# Tuning a nanobody against an adenine-specific DNA methyltransferase

The nanobody covers a patch of helices and loops, rich in aromatic and other nonpolar side chains, on a site-specific DNA-methyltransferase (adenine-specific) from Lactobacillaceae. Nothing here is measured: the structures and all effects on binding are a model's predictions.

Target sequence: MLTTEKINELIGVNDSWKAPEKLLSTILNKDKRIQLFKVFLKNETDMSFDWFHMYFQDEAADRKKKKQDFTPQSVSTIMNKLVNTKDDNYFEPAAGTGGIVIDHYYQKCLKQTLWDYRPSEHYHILEELSDRAIPFLLFNLAIRGMNATVIQIDSLSREKCKGIFFVQNVKNDALSFSDINIMPYSEEVKKEFNIKSWSDERYPEHIENKLEEVFDAKSIERIKEIR

Starting nanobody: QVQLVESGGGLVQPGGSLRLSCAASGFTSDRYVLGWFRQDPGKEREFVAALSTNIPLRAYADSVKGRFTISRDNAKNTLYLQMNNPKPEDTAVYYCARFEGSSAEFLSSDAPYWGQGTQVTVSS

Predicted starting complex, target first:
């Protein structure tokens, strides 16, 4: 049911090229983000797939981008088998709009029961360079109530990180959307996330929760183990 | 005017099948837990199955695992209970329930909304 035209309508743009910037500004405003989620959920409720897969691919095709900007569904399934071995932690460089992590998350949820599922036990570390992909990735994680760190960086160079987003289901409940926080641009944060430098283009301060409520010791330990 | 309306109950033979429905109307929330409970005369209501929305996490009572399946049709706003291979001990009035709070609290508190119930009788 989510066509390109419907997505443009819901985000509030007349051209898909403008959607990433508009979407980002919306999802970095908690009240507007929640309203956006509600209107999307009236049009699509299937959490098993990335609702923006075709929408983003059409956008990327118009720009004649490299293949690494795409993550086909079949590749998503293969990558999930390789990552999901014996570890509750998840790491994905070049996550795009989240097709692989969404499939992985959904398959893990199918193995859980309503009573023993805890979002905090499923932590995701995602890296993505693209300004155009990041807003959709954040949308996909937050609407699903997932716990994740999204690092906007070139995974190889580790230079000019534009920001670090913490997506946290604070209530730790299957019925809750996640909150989004942006980490401060400090030397301590660079060290913690193995970042060589911050970008000159930075996001404004955005805090929805106190950092100590966002990070517990187990989540921080998982982040360090993945490095 | 929120409503939950069960249907599909009736008489079924052991080893057969029956499908219960619960139509919801008047609700405005997008995130909730839907479930089925059942009650024998003179006993407390017993949990049967539940399903959360958005991420469809499921739970079943041990007595029905592998035989009953809970599902939902979002377009029709309808909850289903597919009862396969029913046994005489499954005879009860079946109630649909909806809880709009935390998913962790569904069993620990009264559900805020209940249907009227539908009788299922499995012949002995």
């Amino acid at each position: 049911m989510l066509t390109t035209e419907k997505i443009n309508e819901l985000i509030g743009v007349n051209d898909s090229w403008k959607a990433p910037e508009k979407l980002l500004s919306t999802i970095l405003n908690k009240d507007k983000r929640i309203q956006l989620f509600k209107v999307f959920l009236k049009n699509e409720t299937d959490m098993s797939f990335d609702w923006f897969h075709m929408y983003f691919q059409d956008e990327a095709a118009d720009r004649k981008k490299k293949k690494q900007d795409f993550t086909p569904q079949s590749v998503s399934t293969i990558m999930n088998k390789l990552v999901n071995t014996k570890d509750d932690n998840y790491f994905e460089p070049a996550a795009g709009t989240g097709g692989i992590v969404i499939d992985h998350y959904y398959q893990k949820c199918l193995k859980q029961t309503l009573w023993d599922y805890r979002p905090s036990e499923h932590y995701h570390i995602l890296e993505e360079l693209s300004d155009r992909a990041i807003p959709f990735l954040l949308f996909n994680l937050a609407i699903r109530g997932m716990n994740a760190t999204v690092i906007q960086i070139d995974s190889l160079s580790r230079e000019k990180c534009k920001g670090i987003f913490f997506v946290q289901n604070v209530k730790n409940d299957a019925l809750s959307f996640s909150d989004i926080n942006i980490m401060p641009y400090s030397e301590e944060v660079k060290k913690e996330f193995n970042i060589k430098s911050w970008s000159d283009e930075r996001y404004p301060e955005h805090i929805e929760n106190k950092l100590e409520e966002v990070f517990d010791a187990k989540s921080i330990e998982r982040i360090k183990e993945i490095r | 005017q929120v409503q939950l309306v069960e249907s599909g109950g009736g008489l079924v033979q052991p080893g057969g099948s029956l499908r219960l429905s619960c139509a919801a109307s008047g609700f405005t929330s997008d995130r909730y837990v839907l479930g089925w409970f059942r009650q024998d005369p003179g006993k407390e209501r017993e949990f049967v199955a539940a399903l959360s929305t958005n991420i469809p996490l499921r739970a079943y009572a041990d007595s029905v695992k592998g035989r009953f399946t809970i599902s939902r049709d979002n377009a029709k706003n309808t909850l289903y209970l597919q009862m396969n291979n029913p046994k005489p001990e499954d005879t009860a009035v079946y109630y649909c329930a909806r809880f709009e709070g935390s998913s962790a609290e569904f069993l620990s508190s009264d559900a805020p909304y209940w249907g009227q119930g539908t009788q299922v009788t499995v012949s002995s």

Numbering runs sequentially along each chain and follows no antibody scheme. The covered surface includes the target's helix around Y105 to L110, the loop from Q112 to R118, another loop from D173 to F177, and T45 and M47. Each mutant is made from the best design so far, called the baseline, and compared with it. All mutations are in the nanobody.

## G101T

G101 in CDR3 only grazes the target's L175. What does threonine do here?

Predicted binding is about the same, and the baseline stands. T101 also grazes L175. The nanobody's S102 and S103 lose their hydrogen bonds to target D173, perhaps offset by new packing of S102 against L175 and of nearby A104 against target W115.

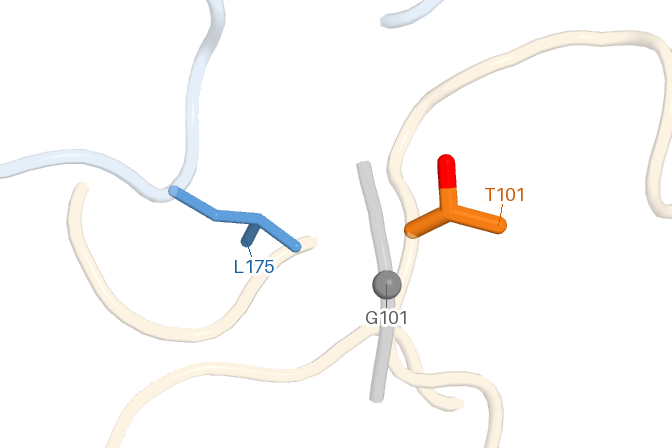
G101T beside target L175, with the old residue in gray, the new one in orange and target residues in blue. These views use one predicted model apiece and draw its polar contacts as dashes; the text counts only contacts that most of the models share.

## E105I

E105 in CDR3 has no lasting contact with the target. How does isoleucine fare in its place?

The mutant is predicted to bind far worse and is dropped. I105 rests against target W115, but the CDR3 serines S102 and S103 let go of target D173. The new nonpolar contact may pull the loop out of position.

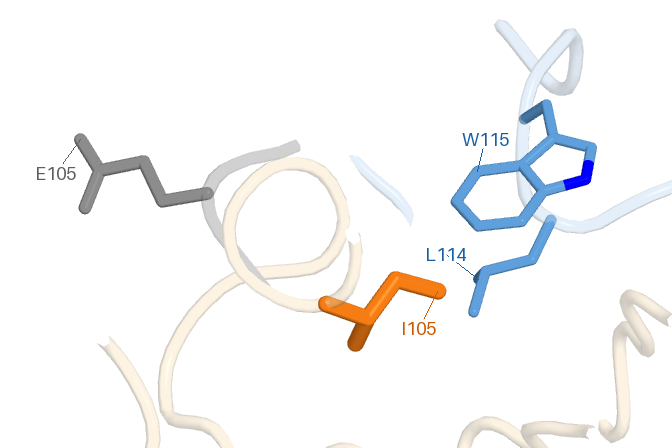
E105I near target L114 and W115, with the old binder laid onto the new pose.

## G101F

What if G101, at the fringe of target L175, becomes a bulky phenylalanine?

It comes out behind in the prediction, so glycine stays. F101 still hardly reaches L175. Farther away, the nanobody's I55 loses contact with target M47 and R144, and its N74 loses a hydrogen bond to target T45, suggesting a shift in how the binder sits.

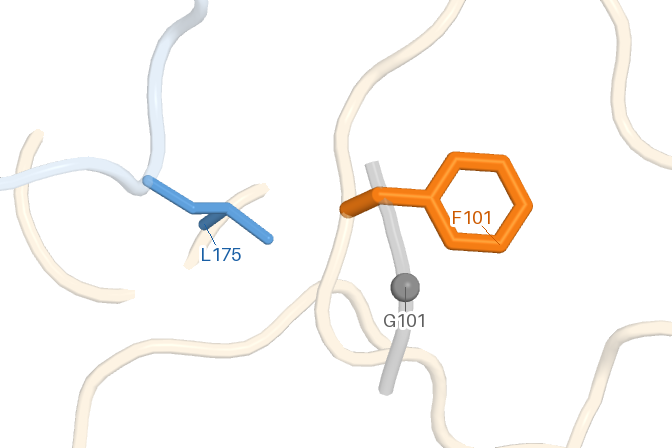
G101F next to target L175.

## L107R

L107 in CDR3 lies against target W115. What follows when it becomes arginine?

The prediction hardly moves, and leucine is retained. R107 finds no steady partner, while its neighbor F106 picks up target L114, which may compensate. The nanobody's N74 and S103 also lose contacts, without an evident net cost.

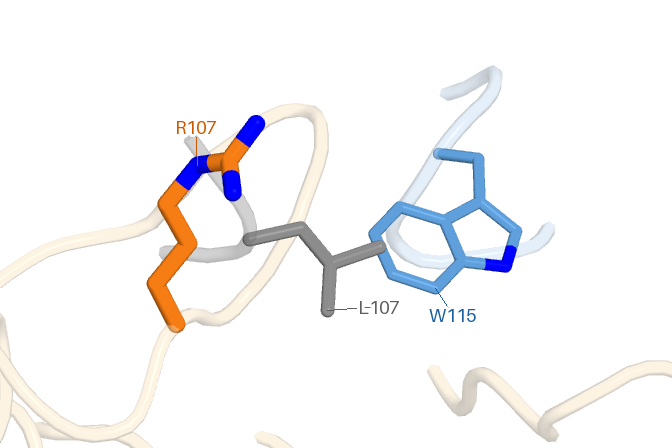
L107R beside target W115.

## A59L

A59 in CDR2 sets its methyl group against target W115. How does leucine compare?

Predicted binding is far worse, and the mutation is discarded. The model cannot place this nanobody with confidence, so its contacts are unknown. Leucine may need more room than the tryptophan leaves.

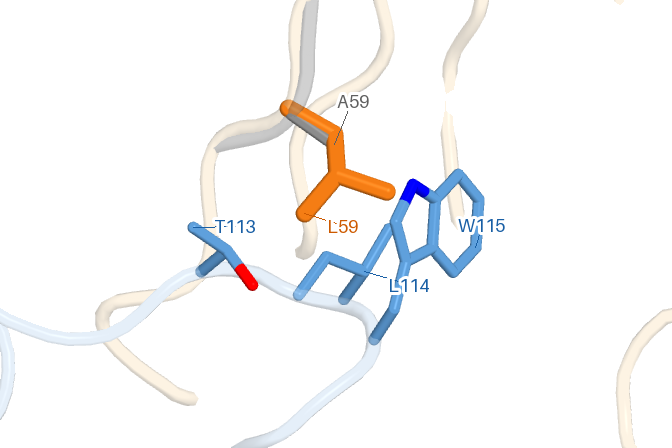
A59L laid onto the earlier design's pose, with target T113, L114 and W115.

## Y32A

Y32 in CDR1 just brushes target L175. What is the effect of trimming it to alanine?

The mutant is predicted to bind better and becomes the baseline. A32 brushes L175 too, and no contact is gained or lost, so the contacts leave the improvement unexplained.

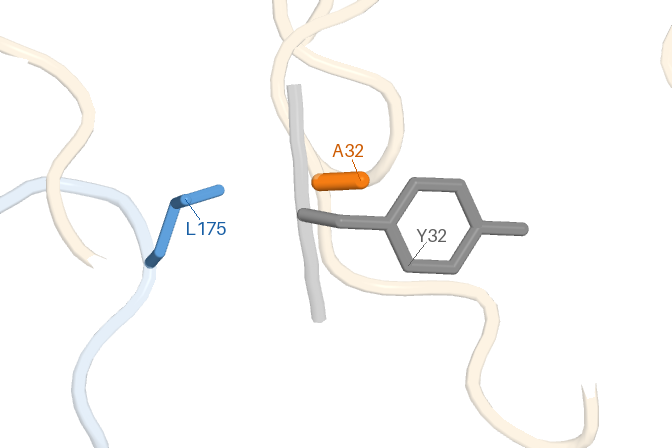
Y32A near target L175.

## A104P

A104 in CDR3 lightly touches target R118 and D173. How does the loop respond to proline?

This mutant falls behind the Y32A baseline in the prediction and is set aside. P104 skims target W115 and R118, and its neighbor S103 loses its hydrogen bonds to D173. Proline's rigid ring and missing backbone NH probably suit this turn poorly.

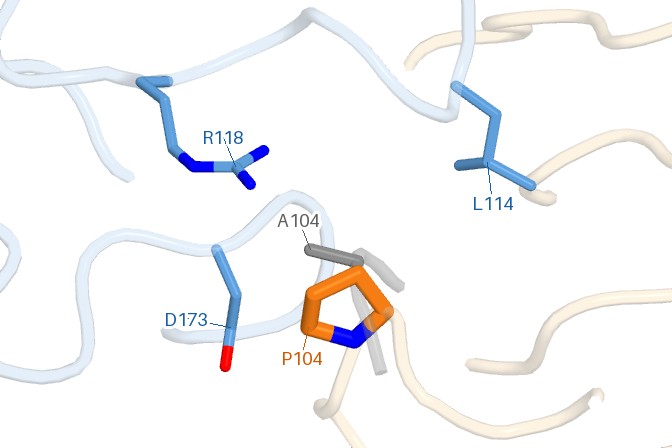
A104P among target L114, R118 and D173.

## A59F

A59 rests on target W115. What happens with phenylalanine, which offers an aromatic ring?

It comes out far behind in the prediction, and alanine remains. No reliable bound arrangement emerges. Together with the leucine result, this suggests a space too tight for large side chains, aromatic or aliphatic.

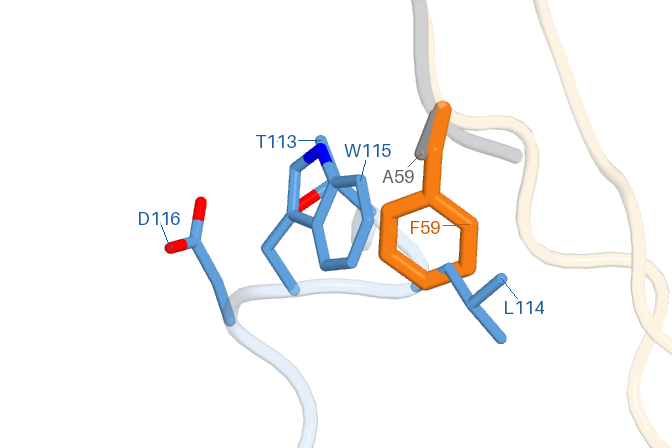
A59F laid onto the earlier design's pose, with target T113, L114, W115 and D116.

## A104G

What if A104, in faint contact with target R118 and D173, gives up its methyl group?

Predicted binding is essentially unchanged, so the baseline keeps alanine. The G104 backbone forms a hydrogen bond to D173, a gain that glycine's extra flexibility may cancel.

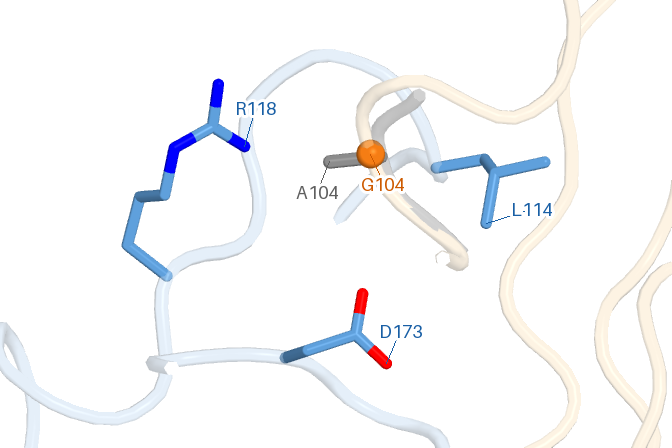
A104G with target L114, R118 and D173.

## S103Y

S103 in CDR3 hydrogen-bonds to target D173 through backbone and side chain, and leans on target L175. How does tyrosine do here?

The mutant is predicted to bind worse and is not kept. Y103 lies against target L114 and W115 instead, and neighboring S102 also loses its bond to D173. Although the nanobody's V33 gains contact with L175, the added packing apparently cannot replace the polar bonds.

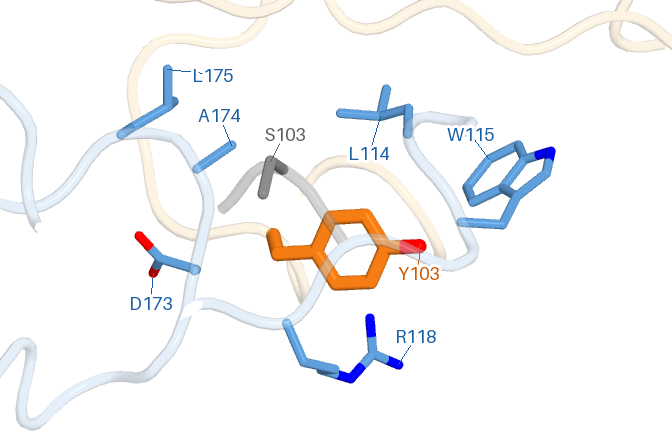
S103Y amid target L114, W115, R118, D173, A174 and L175.

## G101N

G101 still has only a glancing contact with target L175. What does polar asparagine bring?

Predicted binding is worse, leaving the baseline in place. N101 stays marginal, and in CDR3, S102 gains packing against target D173 and L175 while S103 loses its bonds to D173. That loss is unlikely to be the whole reason, since G101T shares it and comes out level.

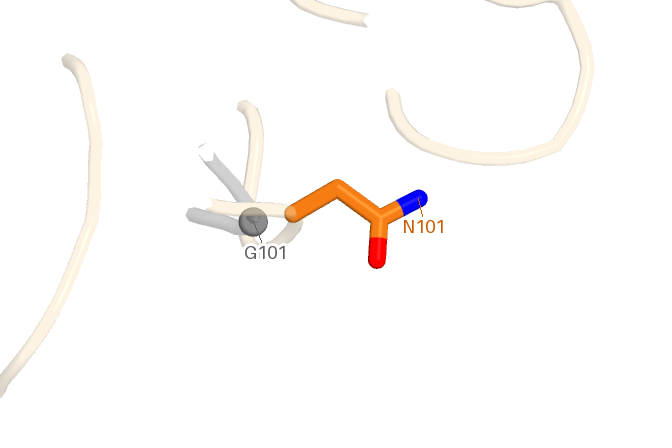
G101N, with no target residue close enough to be drawn.

## G101R

And if G101, barely within reach of target L175, becomes a long, positively charged arginine?

The prediction puts it behind, and glycine is kept. R101 adds no firm contact, and nearby S103 stops bonding to target D173. None of the replacements for G101 engages the target well, so their effects may work through loop shape.

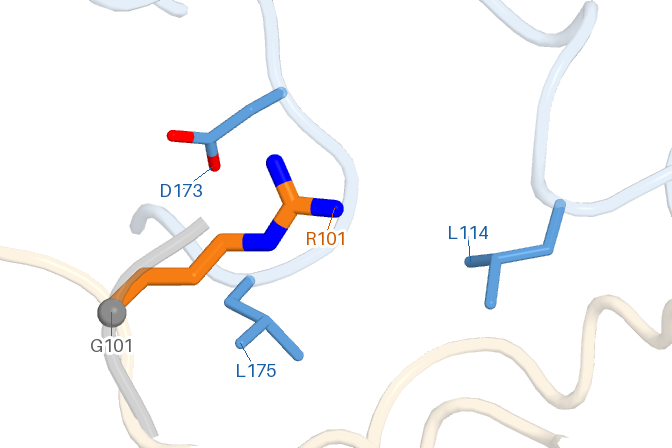
G101R near target L114, D173 and L175.

## N54G

N54 in CDR2 lies against target M47 in the starting design, but in the baseline it hydrogen-bonds to the backbone of target A174. What comes of removing its side chain?

The mutant comes out ahead in the prediction, making Y32A/N54G the baseline. G54 only grazes target T45 and M47. The nanobody's R31 now bonds to the A174 backbone, and its S103 gains packing there. Glycine may clear the way for a closer fit to this target loop.

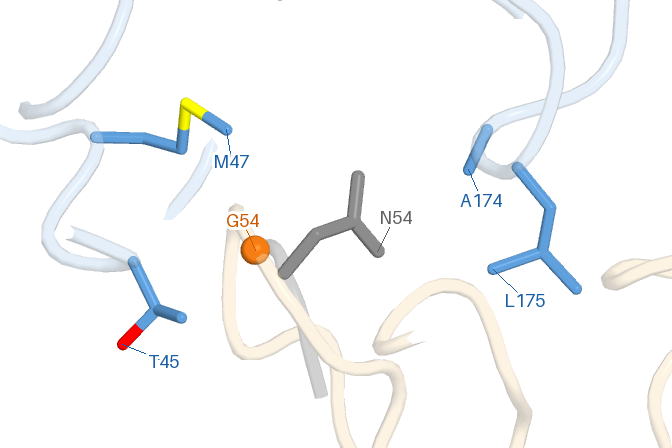
N54G with target T45, M47, A174 and L175.

## R58T

R58 in CDR2 forms a backbone-to-backbone hydrogen bond with target L114. What does a switch to threonine do?

The two designs are about level in the prediction, and arginine stays. T58 keeps the bond, which needs no particular side chain. The nanobody's R31, L57 and A59 lose contacts with target A174, Q112 and L114, respectively, at little apparent cost.

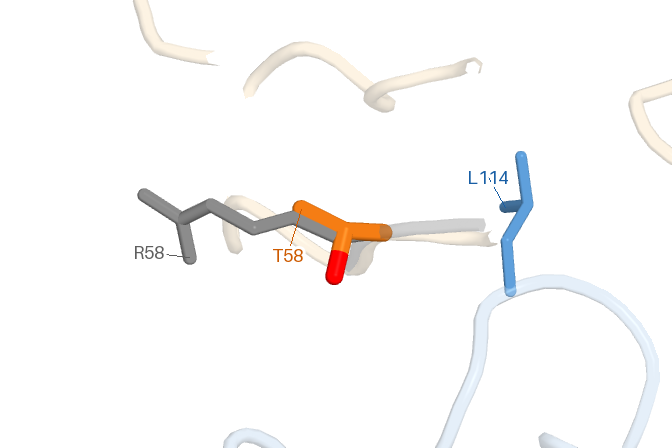
R58T beside target L114.

## F99S

F99 in CDR3 makes scant contact with target L175. How does a small serine compare?

Predicted binding is much the same, so the baseline holds. S99 is equally peripheral. The nanobody's V33 gains packing against L175, perhaps balancing what its A59, S102 and S103 lose at target L114, D173 and A174, respectively.

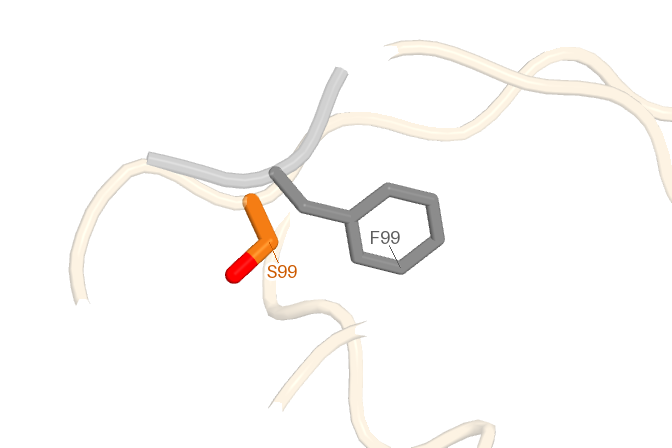
F99S, with no target residue near enough to be shown.

## S103Y on Y32A/N54G

The nanobody's S103 now hydrogen-bonds to target D173 and the A174 backbone, and nestles against A174 and L175. How does tyrosine fare in this setting?

It is again predicted to bind worse, and serine remains. Y103 presses against target W115 and D173 without those hydrogen bonds. The nanobody's V33 gains L175, but its A59 and F106 lose target L114. In both backgrounds, the ring seems too large to reproduce serine's close polar fit.

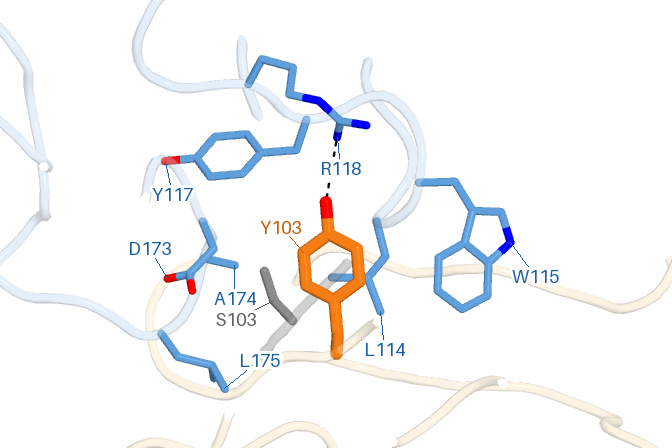
S103Y amid target L114, W115, Y117, R118, D173, A174 and L175.

## Y32A/N54G and what the target asks of a binder

The best design overall is Y32A/N54G. It is predicted to bind better than the start, and its interface is modelled with confidence.

Final nanobody: QVQLVESGGGLVQPGGSLRLSCAASGFTSDRAVLGWFRQDPGKEREFVAALSTGIPLRAYADSVKGRFTISRDNAKNTLYLQMNNPKPEDTAVYYCARFEGSSAEFLSSDAPYWGQGTQVTVSS

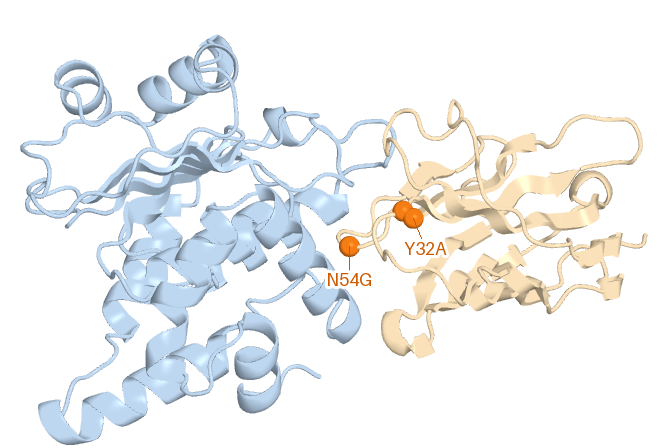
The whole final complex, with the target in pale blue, the binder in pale orange and the side chains that differ from the start as orange spheres.

The predictions favor nonpolar cover for the target's helix and the loop after it. The nanobody's I55, P56 and L57 cover the stretch from target Y105 to Y117, while its V33, F47, A59, F106 and L107 gather around target L114 and W115. Position 58 contributes through its backbone, and position 59 appears to need a small side chain.

At the target's D173 to F177 loop, they favor polar partners: the nanobody's R31 bonds to the target backbone while lying against L175 and F177, and its small S102 and S103 hydrogen-bond to D173.

Elsewhere in the nanobody, the predictions prefer alanine at 32 and glycine at 54, and tolerate R58T, F99S, G101T, A104G and L107R individually. They argue against leucine or phenylalanine at 59 and isoleucine at 105 most strongly, and also against tyrosine at 103, proline at 104, and phenylalanine, asparagine or arginine at 101.